# Fitting a minibinder to a bacterial GIY-YIG protein

The starting design is a 70-residue minibinder that lays its fourth strand along a strand of its target, a bacterial GIY-YIG domain-containing protein, and rests its second helix against the neighbouring target helices.

Target sequence: MLKQHHYYVYIMASINKVLYIGVTNSFVRRVMQHRSGNFEGFSHKYKTTKIVYFESFTDINLAINREKELKKYRREKKVELIEAVNIYWRDLYEDIVLLSKRTR

Starting design: MTNLERLKKAFPDKEVIQESENGFIFSDKGEPDPKKVTLRFKNGTLIISRETGKGLDEMIKKFAKVMREQ

Binder Ile48 pairs backbones with target Ser56, while binder Asp57 and Lys61 form salt bridges with target Arg66 and Glu80, respectively. All structures and binding outcomes here are computed, not measured. Every edit is made in the binder, on the best design so far, called the current lead.

## Design 1

Problem: How is Arg50 to Met expected to affect binding?

Solution: It likely impairs it relative to the start. Arg50, on the fourth strand, only grazes target Leu62. The variant cannot be placed reliably, so contacts leave the loss unexplained.

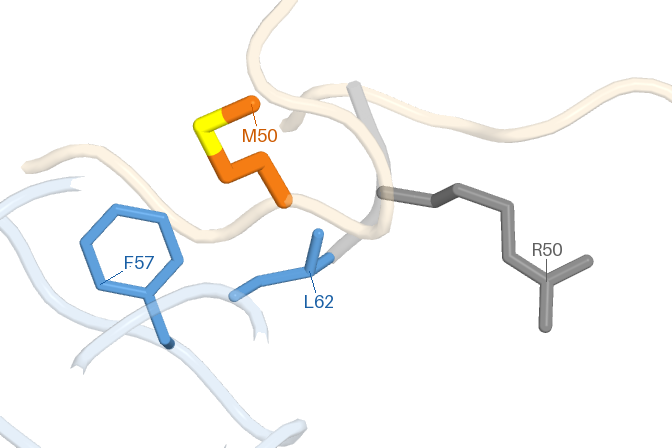
Arg50 to Met near target Phe57 and Leu62, with the old side chain gray, the new one orange and target residues blue. The close-ups each come from a single predicted structure, whose polar contacts are dashed; a bond that most other predictions lack is treated as absent in the text.

## Design 2

Problem: Do Phe41 to Leu and Ile60 to Met together tighten binding?

Solution: No, predicted binding is weaker. Phe41, on the third strand, rests on target Val85, and helical Ile60 on target Leu81. No dependable pose emerges, and either edit could disturb this hydrophobic fit.

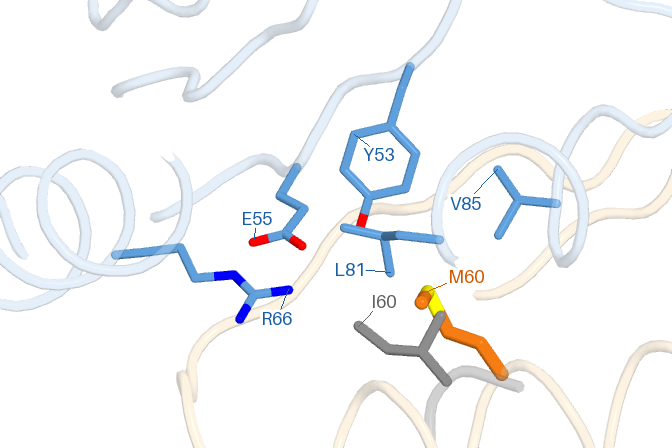
Ile60 to Met near target Leu81 and Val85.

## Design 3

Problem: Does Lys61 to Gln improve binding?

Solution: No, the prediction worsens. Lys61 lies against target Glu80 and Ala84. Neutral glutamine cannot keep the salt bridge to that glutamate, a plausible cost, though the variant's placement is uncertain.

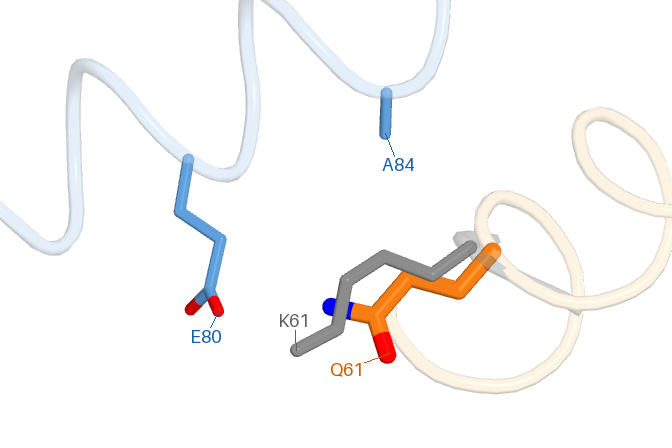
Lys61 to Gln beside target Glu80 and Ala84.

## Design 4

Problem: What is the expected effect of Thr45 to Ile?

Solution: Binding likely improves, and this becomes the current lead. On the fourth strand, threonine touches target Phe54, whereas isoleucine meets target Leu92. A fully nonpolar side chain probably suits this hydrophobic patch.

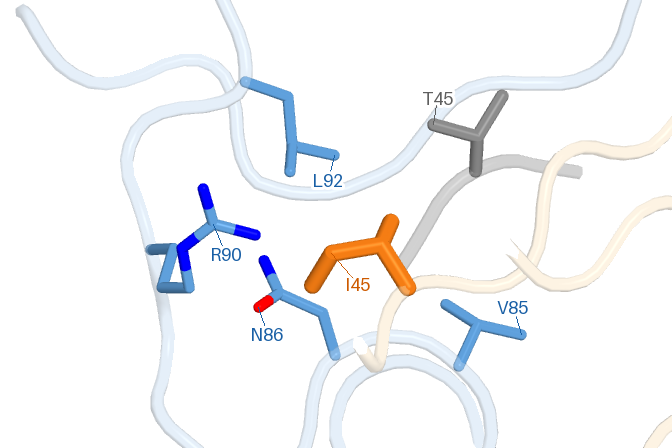
Thr45 to Ile near target Asn86 and Leu92, with the old binder laid onto the new pose.

## Design 5

Problem: Does the Ile60 to Glu variant bind more tightly than the current lead?

Solution: No, it is predicted to bind less tightly. Ile60 lightly touches target Tyr53, Glu55, Leu81 and Val85. Glutamate hydrogen-bonds to target Tyr53, and binder Arg68 gains a bond to the backbone of target Val85. Placing negative charge beside target Glu55 probably outweighs both.

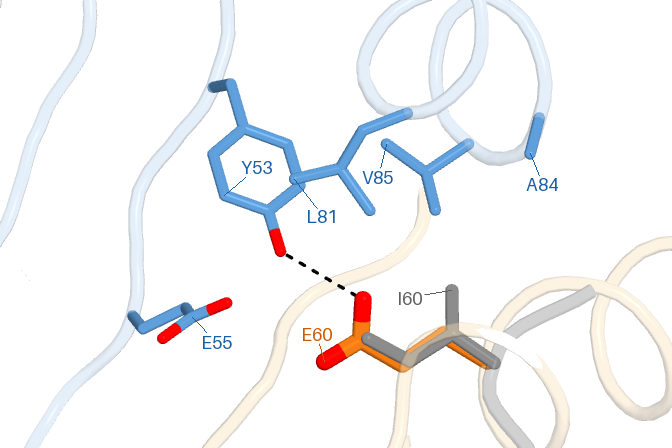
Ile60 to Glu among target Tyr53, Glu55, Leu81 and Val85.

## Design 6

Problem: Does Ser49 to Glu improve binding?

Solution: No, it is roughly neutral in the prediction and is not kept. The longer side chain turns a glancing strand contact with target Ser56 into packing, without evident benefit.

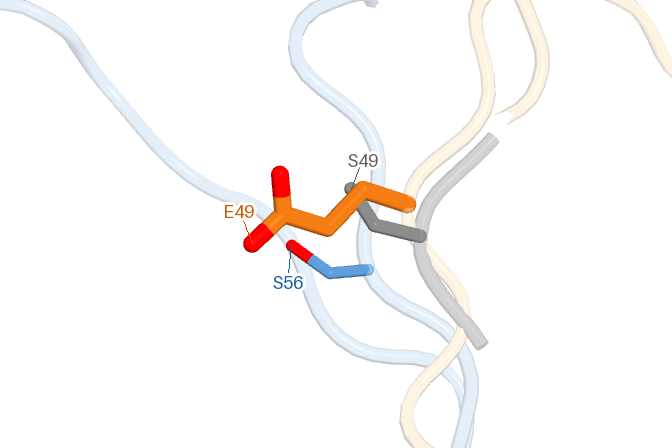
Ser49 to Glu beside target Ser56.

## Design 7

Problem: How is Asp57 to Pro expected to fare?

Solution: Binding is likely greatly impaired. Asp57 pairs with target Arg66 and hydrogen-bonds to target Tyr73. Proline can do neither and may distort the helix, though there is no reliable pose to check.

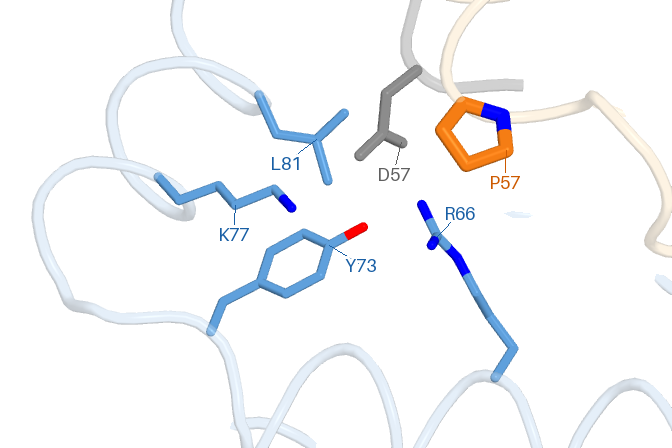
Asp57 to Pro near target Arg66 and Tyr73.

## Design 8

Problem: Do Arg50 to Ala and Gly53 to Ile together tighten binding?

Solution: Yes, predicted binding is far tighter, and both edits enter the current lead. Alanine keeps arginine's backbone bond to target Ser56 and its packing against target Phe57, while shedding a salt bridge with target Glu55 and a like-charge encounter with target Arg66. In the binder's loop, where glycine has no steady contact, Ile53 settles against target Phe57, Asn65 and Arg66. Added packing and reduced repulsion may both help, but neither edit is tested alone.

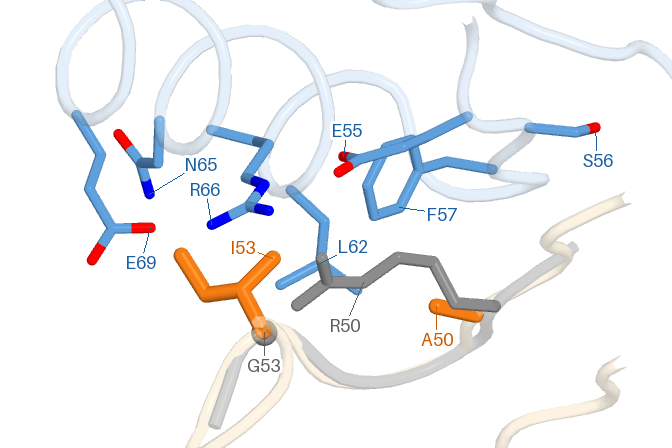
Arg50 to Ala and Gly53 to Ile near target Glu55, Phe57, Asn65 and Arg66.

## Design 9

Problem: Does Ala50 to Phe improve binding?

Solution: No, it makes predicted binding far worse. Phenylalanine still touches target Phe57, but the backbone bond to target Ser56 disappears. Binder Ile48 also leaves target Tyr53, although binder Ala64 reaches target Val85. The bulky ring probably pries the paired strands apart.

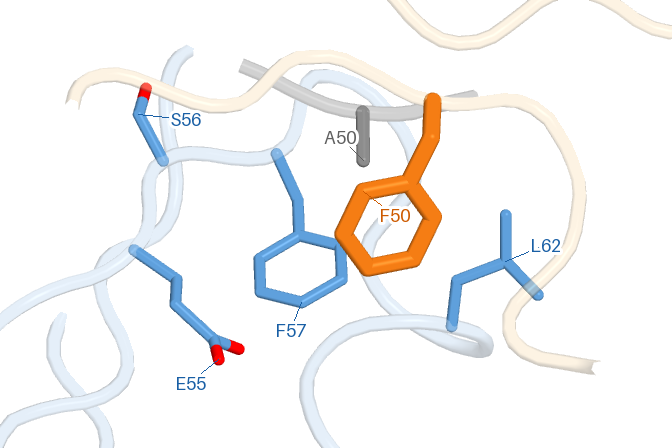
Ala50 to Phe beside target Ser56 and Phe57.

## Design 10

Problem: What outcome is expected from Thr52 to Gly?

Solution: Binding is likely impaired. Both loop residues merely brush target Leu62, so contacts do not explain it. Glycine may make the loop too flexible.

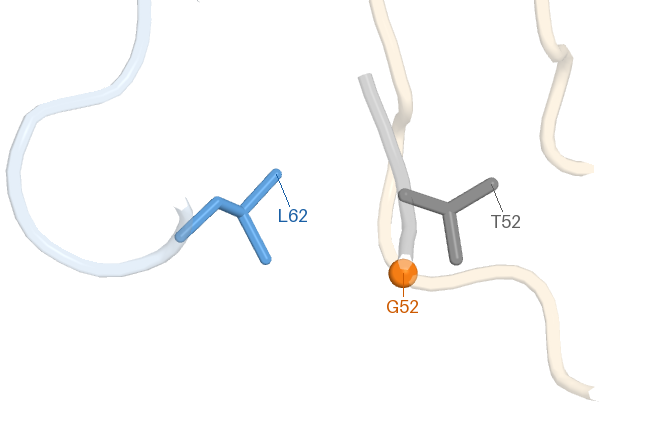
Thr52 to Gly near target Leu62.

## Design 11

Problem: Does the Asn43 to Gly variant bind more tightly?

Solution: No, about as tightly in the prediction, so Asn43 stays. Either residue in this loop scarcely reaches target Arg90.

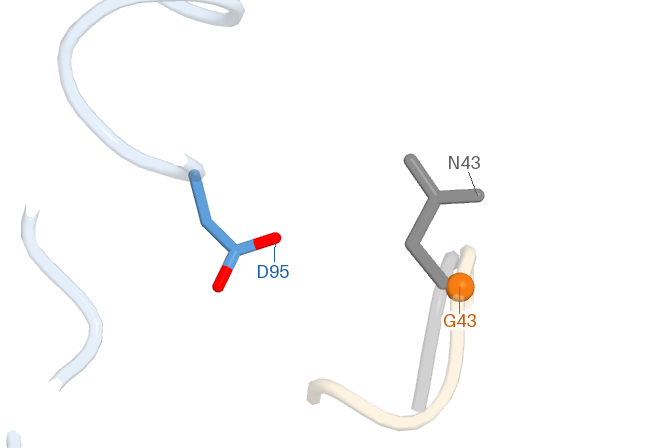
Asn43 to Gly near target Asp95.

## Design 12

Problem: Does Asp57 to Ser improve binding?

Solution: Yes, predicted binding improves, and serine joins the current lead. It gives up the salt bridge with target Arg66 and packing against target Tyr73, yet hydrogen-bonds to both. Binder Ile53 now packs against target Leu62, and binder Leu56 against target Phe57. The smaller polar residue may let its neighbours settle closer.

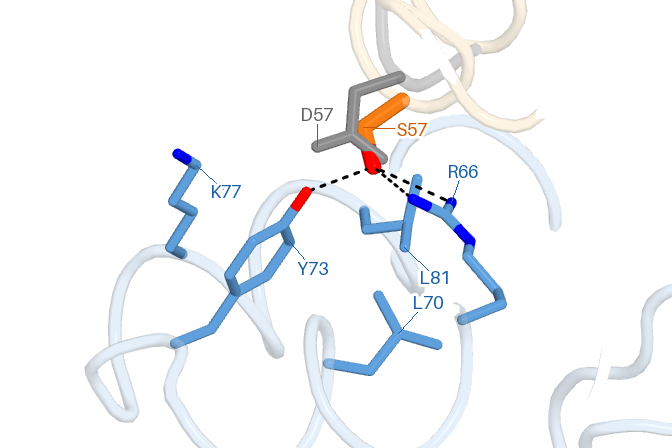
Asp57 to Ser near target Arg66 and Tyr73.

## Design 13

Problem: How is Lys61 to Val expected to affect binding?

Solution: It is likely comparable, and Lys61 stays. Valine loses the salt bridge and packing with target Glu80 but still meets target Ala84. Nonpolar contact may compensate in a way glutamine cannot.

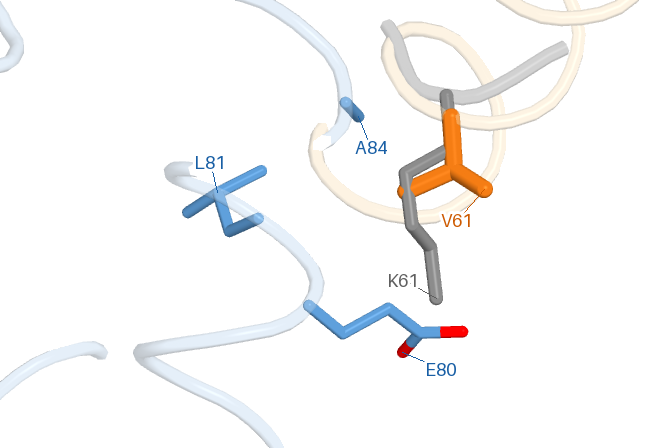
Lys61 to Val beside target Glu80 and Ala84.

## Design 14

Problem: Do Thr52 to Ser and Ser57 to Asp together tighten binding?

Solution: No, modelled binding weakens. Binder position 52 still grazes target Leu62, and aspartate restores the salt bridge with target Arg66. Among other shifts, binder Ile53 loses its packing against target Leu62. This agrees with Design 12, although the loop edit may contribute.

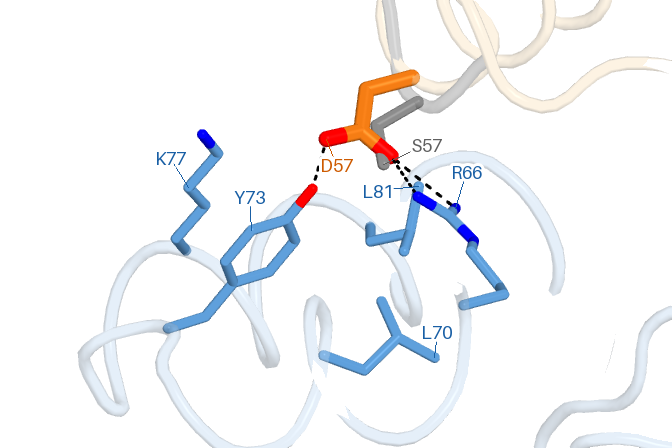
Ser57 to Asp near target Arg66 and Tyr73.

## Design 15

Problem: Does Glu51 to Gln improve binding?

Solution: No, it is predicted to be roughly neutral and is not kept. Charged or not, this loop residue only skims target Leu62.

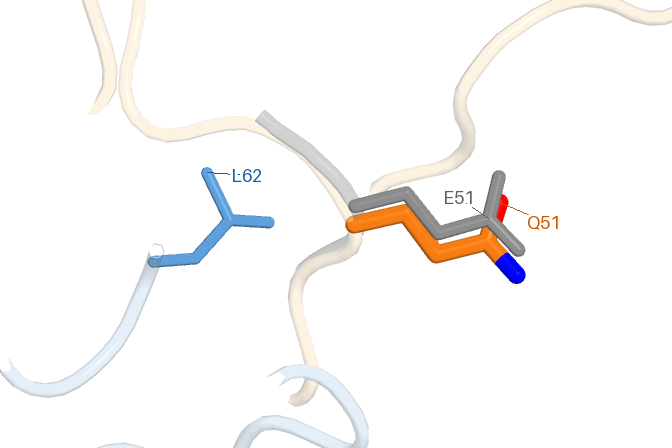
Glu51 to Gln near target Leu62.

## Design 16

Problem: What is the expected effect of Leu56 to Asp?

Solution: Binding is likely severely impaired. Helical Leu56 nestles against target Phe57 and Arg66, whereas aspartate hardly reaches the arginine despite its opposite charge. Binder Ile48, Ala50 and Ile53 also lose packing, though binder Asn43 gains a backbone hydrogen bond to target Arg90. Leucine appears to support a whole hydrophobic cluster.

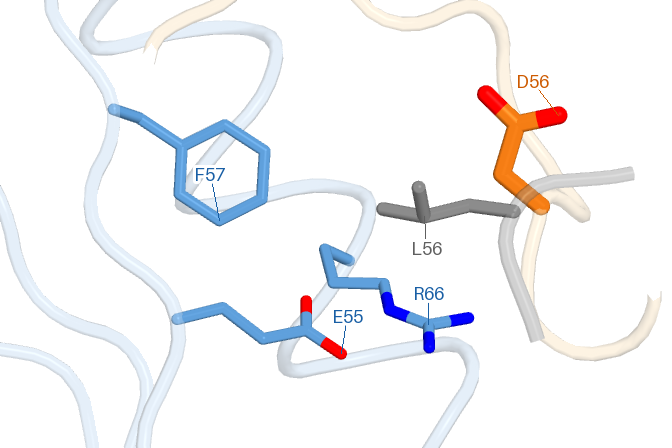
Leu56 to Asp near target Glu55, Phe57 and Arg66.

## Design 17

Problem: Does the Leu46 to Val variant bind more tightly?

Solution: Yes, it is predicted to, and it becomes the current lead. Valine keeps leucine's packing against target Val85 and adds a backbone hydrogen bond to it. Binder Ile45 and Arg68 gain contact with target Asn86 and Ile87, respectively, while binder Ile47 leaves target Leu99. Valine's preference for strands may help align the backbone.

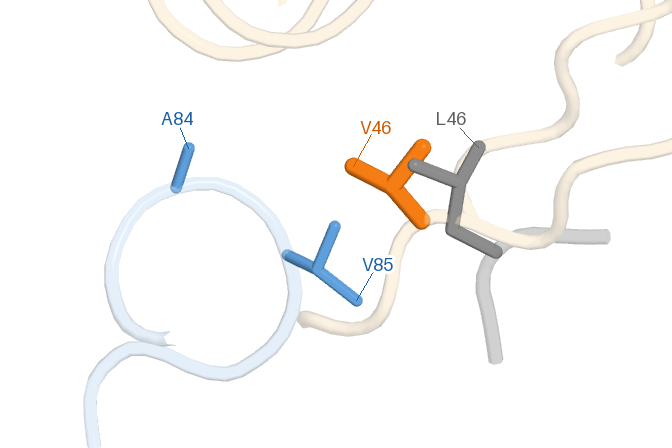
Leu46 to Val beside target Ala84 and Val85.

## Design 18

Problem: Does Glu51 to Ala improve binding?

Solution: No, computed binding is about the same, so Glu51 stays. The faint contact with target Leu62 persists, again suggesting that this side chain matters little.

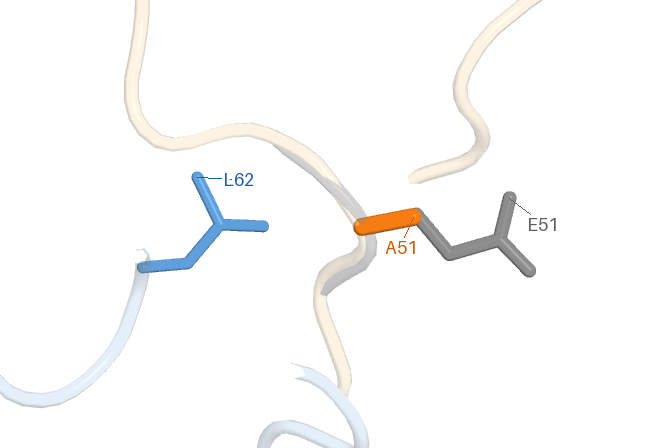
Glu51 to Ala near target Leu62.

## Design 19

Problem: How is Arg68 to Ala expected to fare?

Solution: Binding is likely impaired. Arg68 hydrogen-bonds to the backbone of target Ala84 and Val85 and leans on target Ile87. Alanine makes no lasting contact, and binder Ile60 loses its packing against target Leu81. Arginine's reach probably secures this end of the helix.

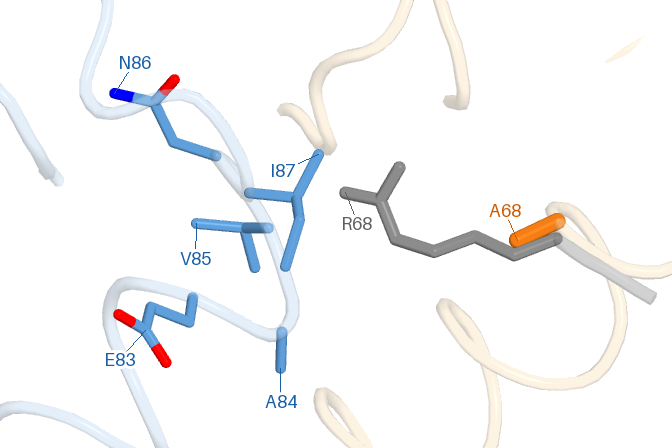
Arg68 to Ala near target Ala84, Val85 and Ile87.

## What the predictions favor

Design 17 is the best overall, with a confidently modelled interface and far better predicted binding than the start. It carries Thr45 to Ile, Leu46 to Val, Arg50 to Ala, Gly53 to Ile and Asp57 to Ser.

Final design: MTNLERLKKAFPDKEVIQESENGFIFSDKGEPDPKKVTLRFKNGIVIISAETIKGLSEMIKKFAKVMREQ

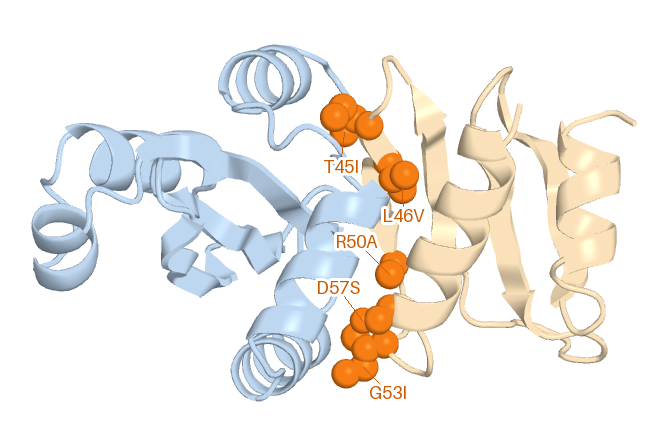
The final complex, with the target pale blue, the binder pale orange and side chains that differ from the start as orange spheres.

Along the binder's strand, the predictions favor branched nonpolar residues, Ile45 and Val46, against target Leu92 and Val85, with binder positions 48 and 50 pairing backbones with target Ser56. Around target Phe57, they favor a nonpolar binder cluster of Leu56 and the jointly introduced Ala50 and Ile53.

Along the binder's helix, they favor small, polar Ser57 facing target Arg66 and Tyr73, hydrophobic Ile60 against target Leu81, lysine or valine over glutamine at 61, and Arg68 reaching the target backbone. Binder positions 43, 49 and 51 tolerate the edits tried.

The predictions disfavor methionine or phenylalanine at binder position 50, glycine at 52, proline at 57 and negative charge at 56 or 60. Overall, this target appears to reward close packing and intact backbone pairing more than additional salt bridges.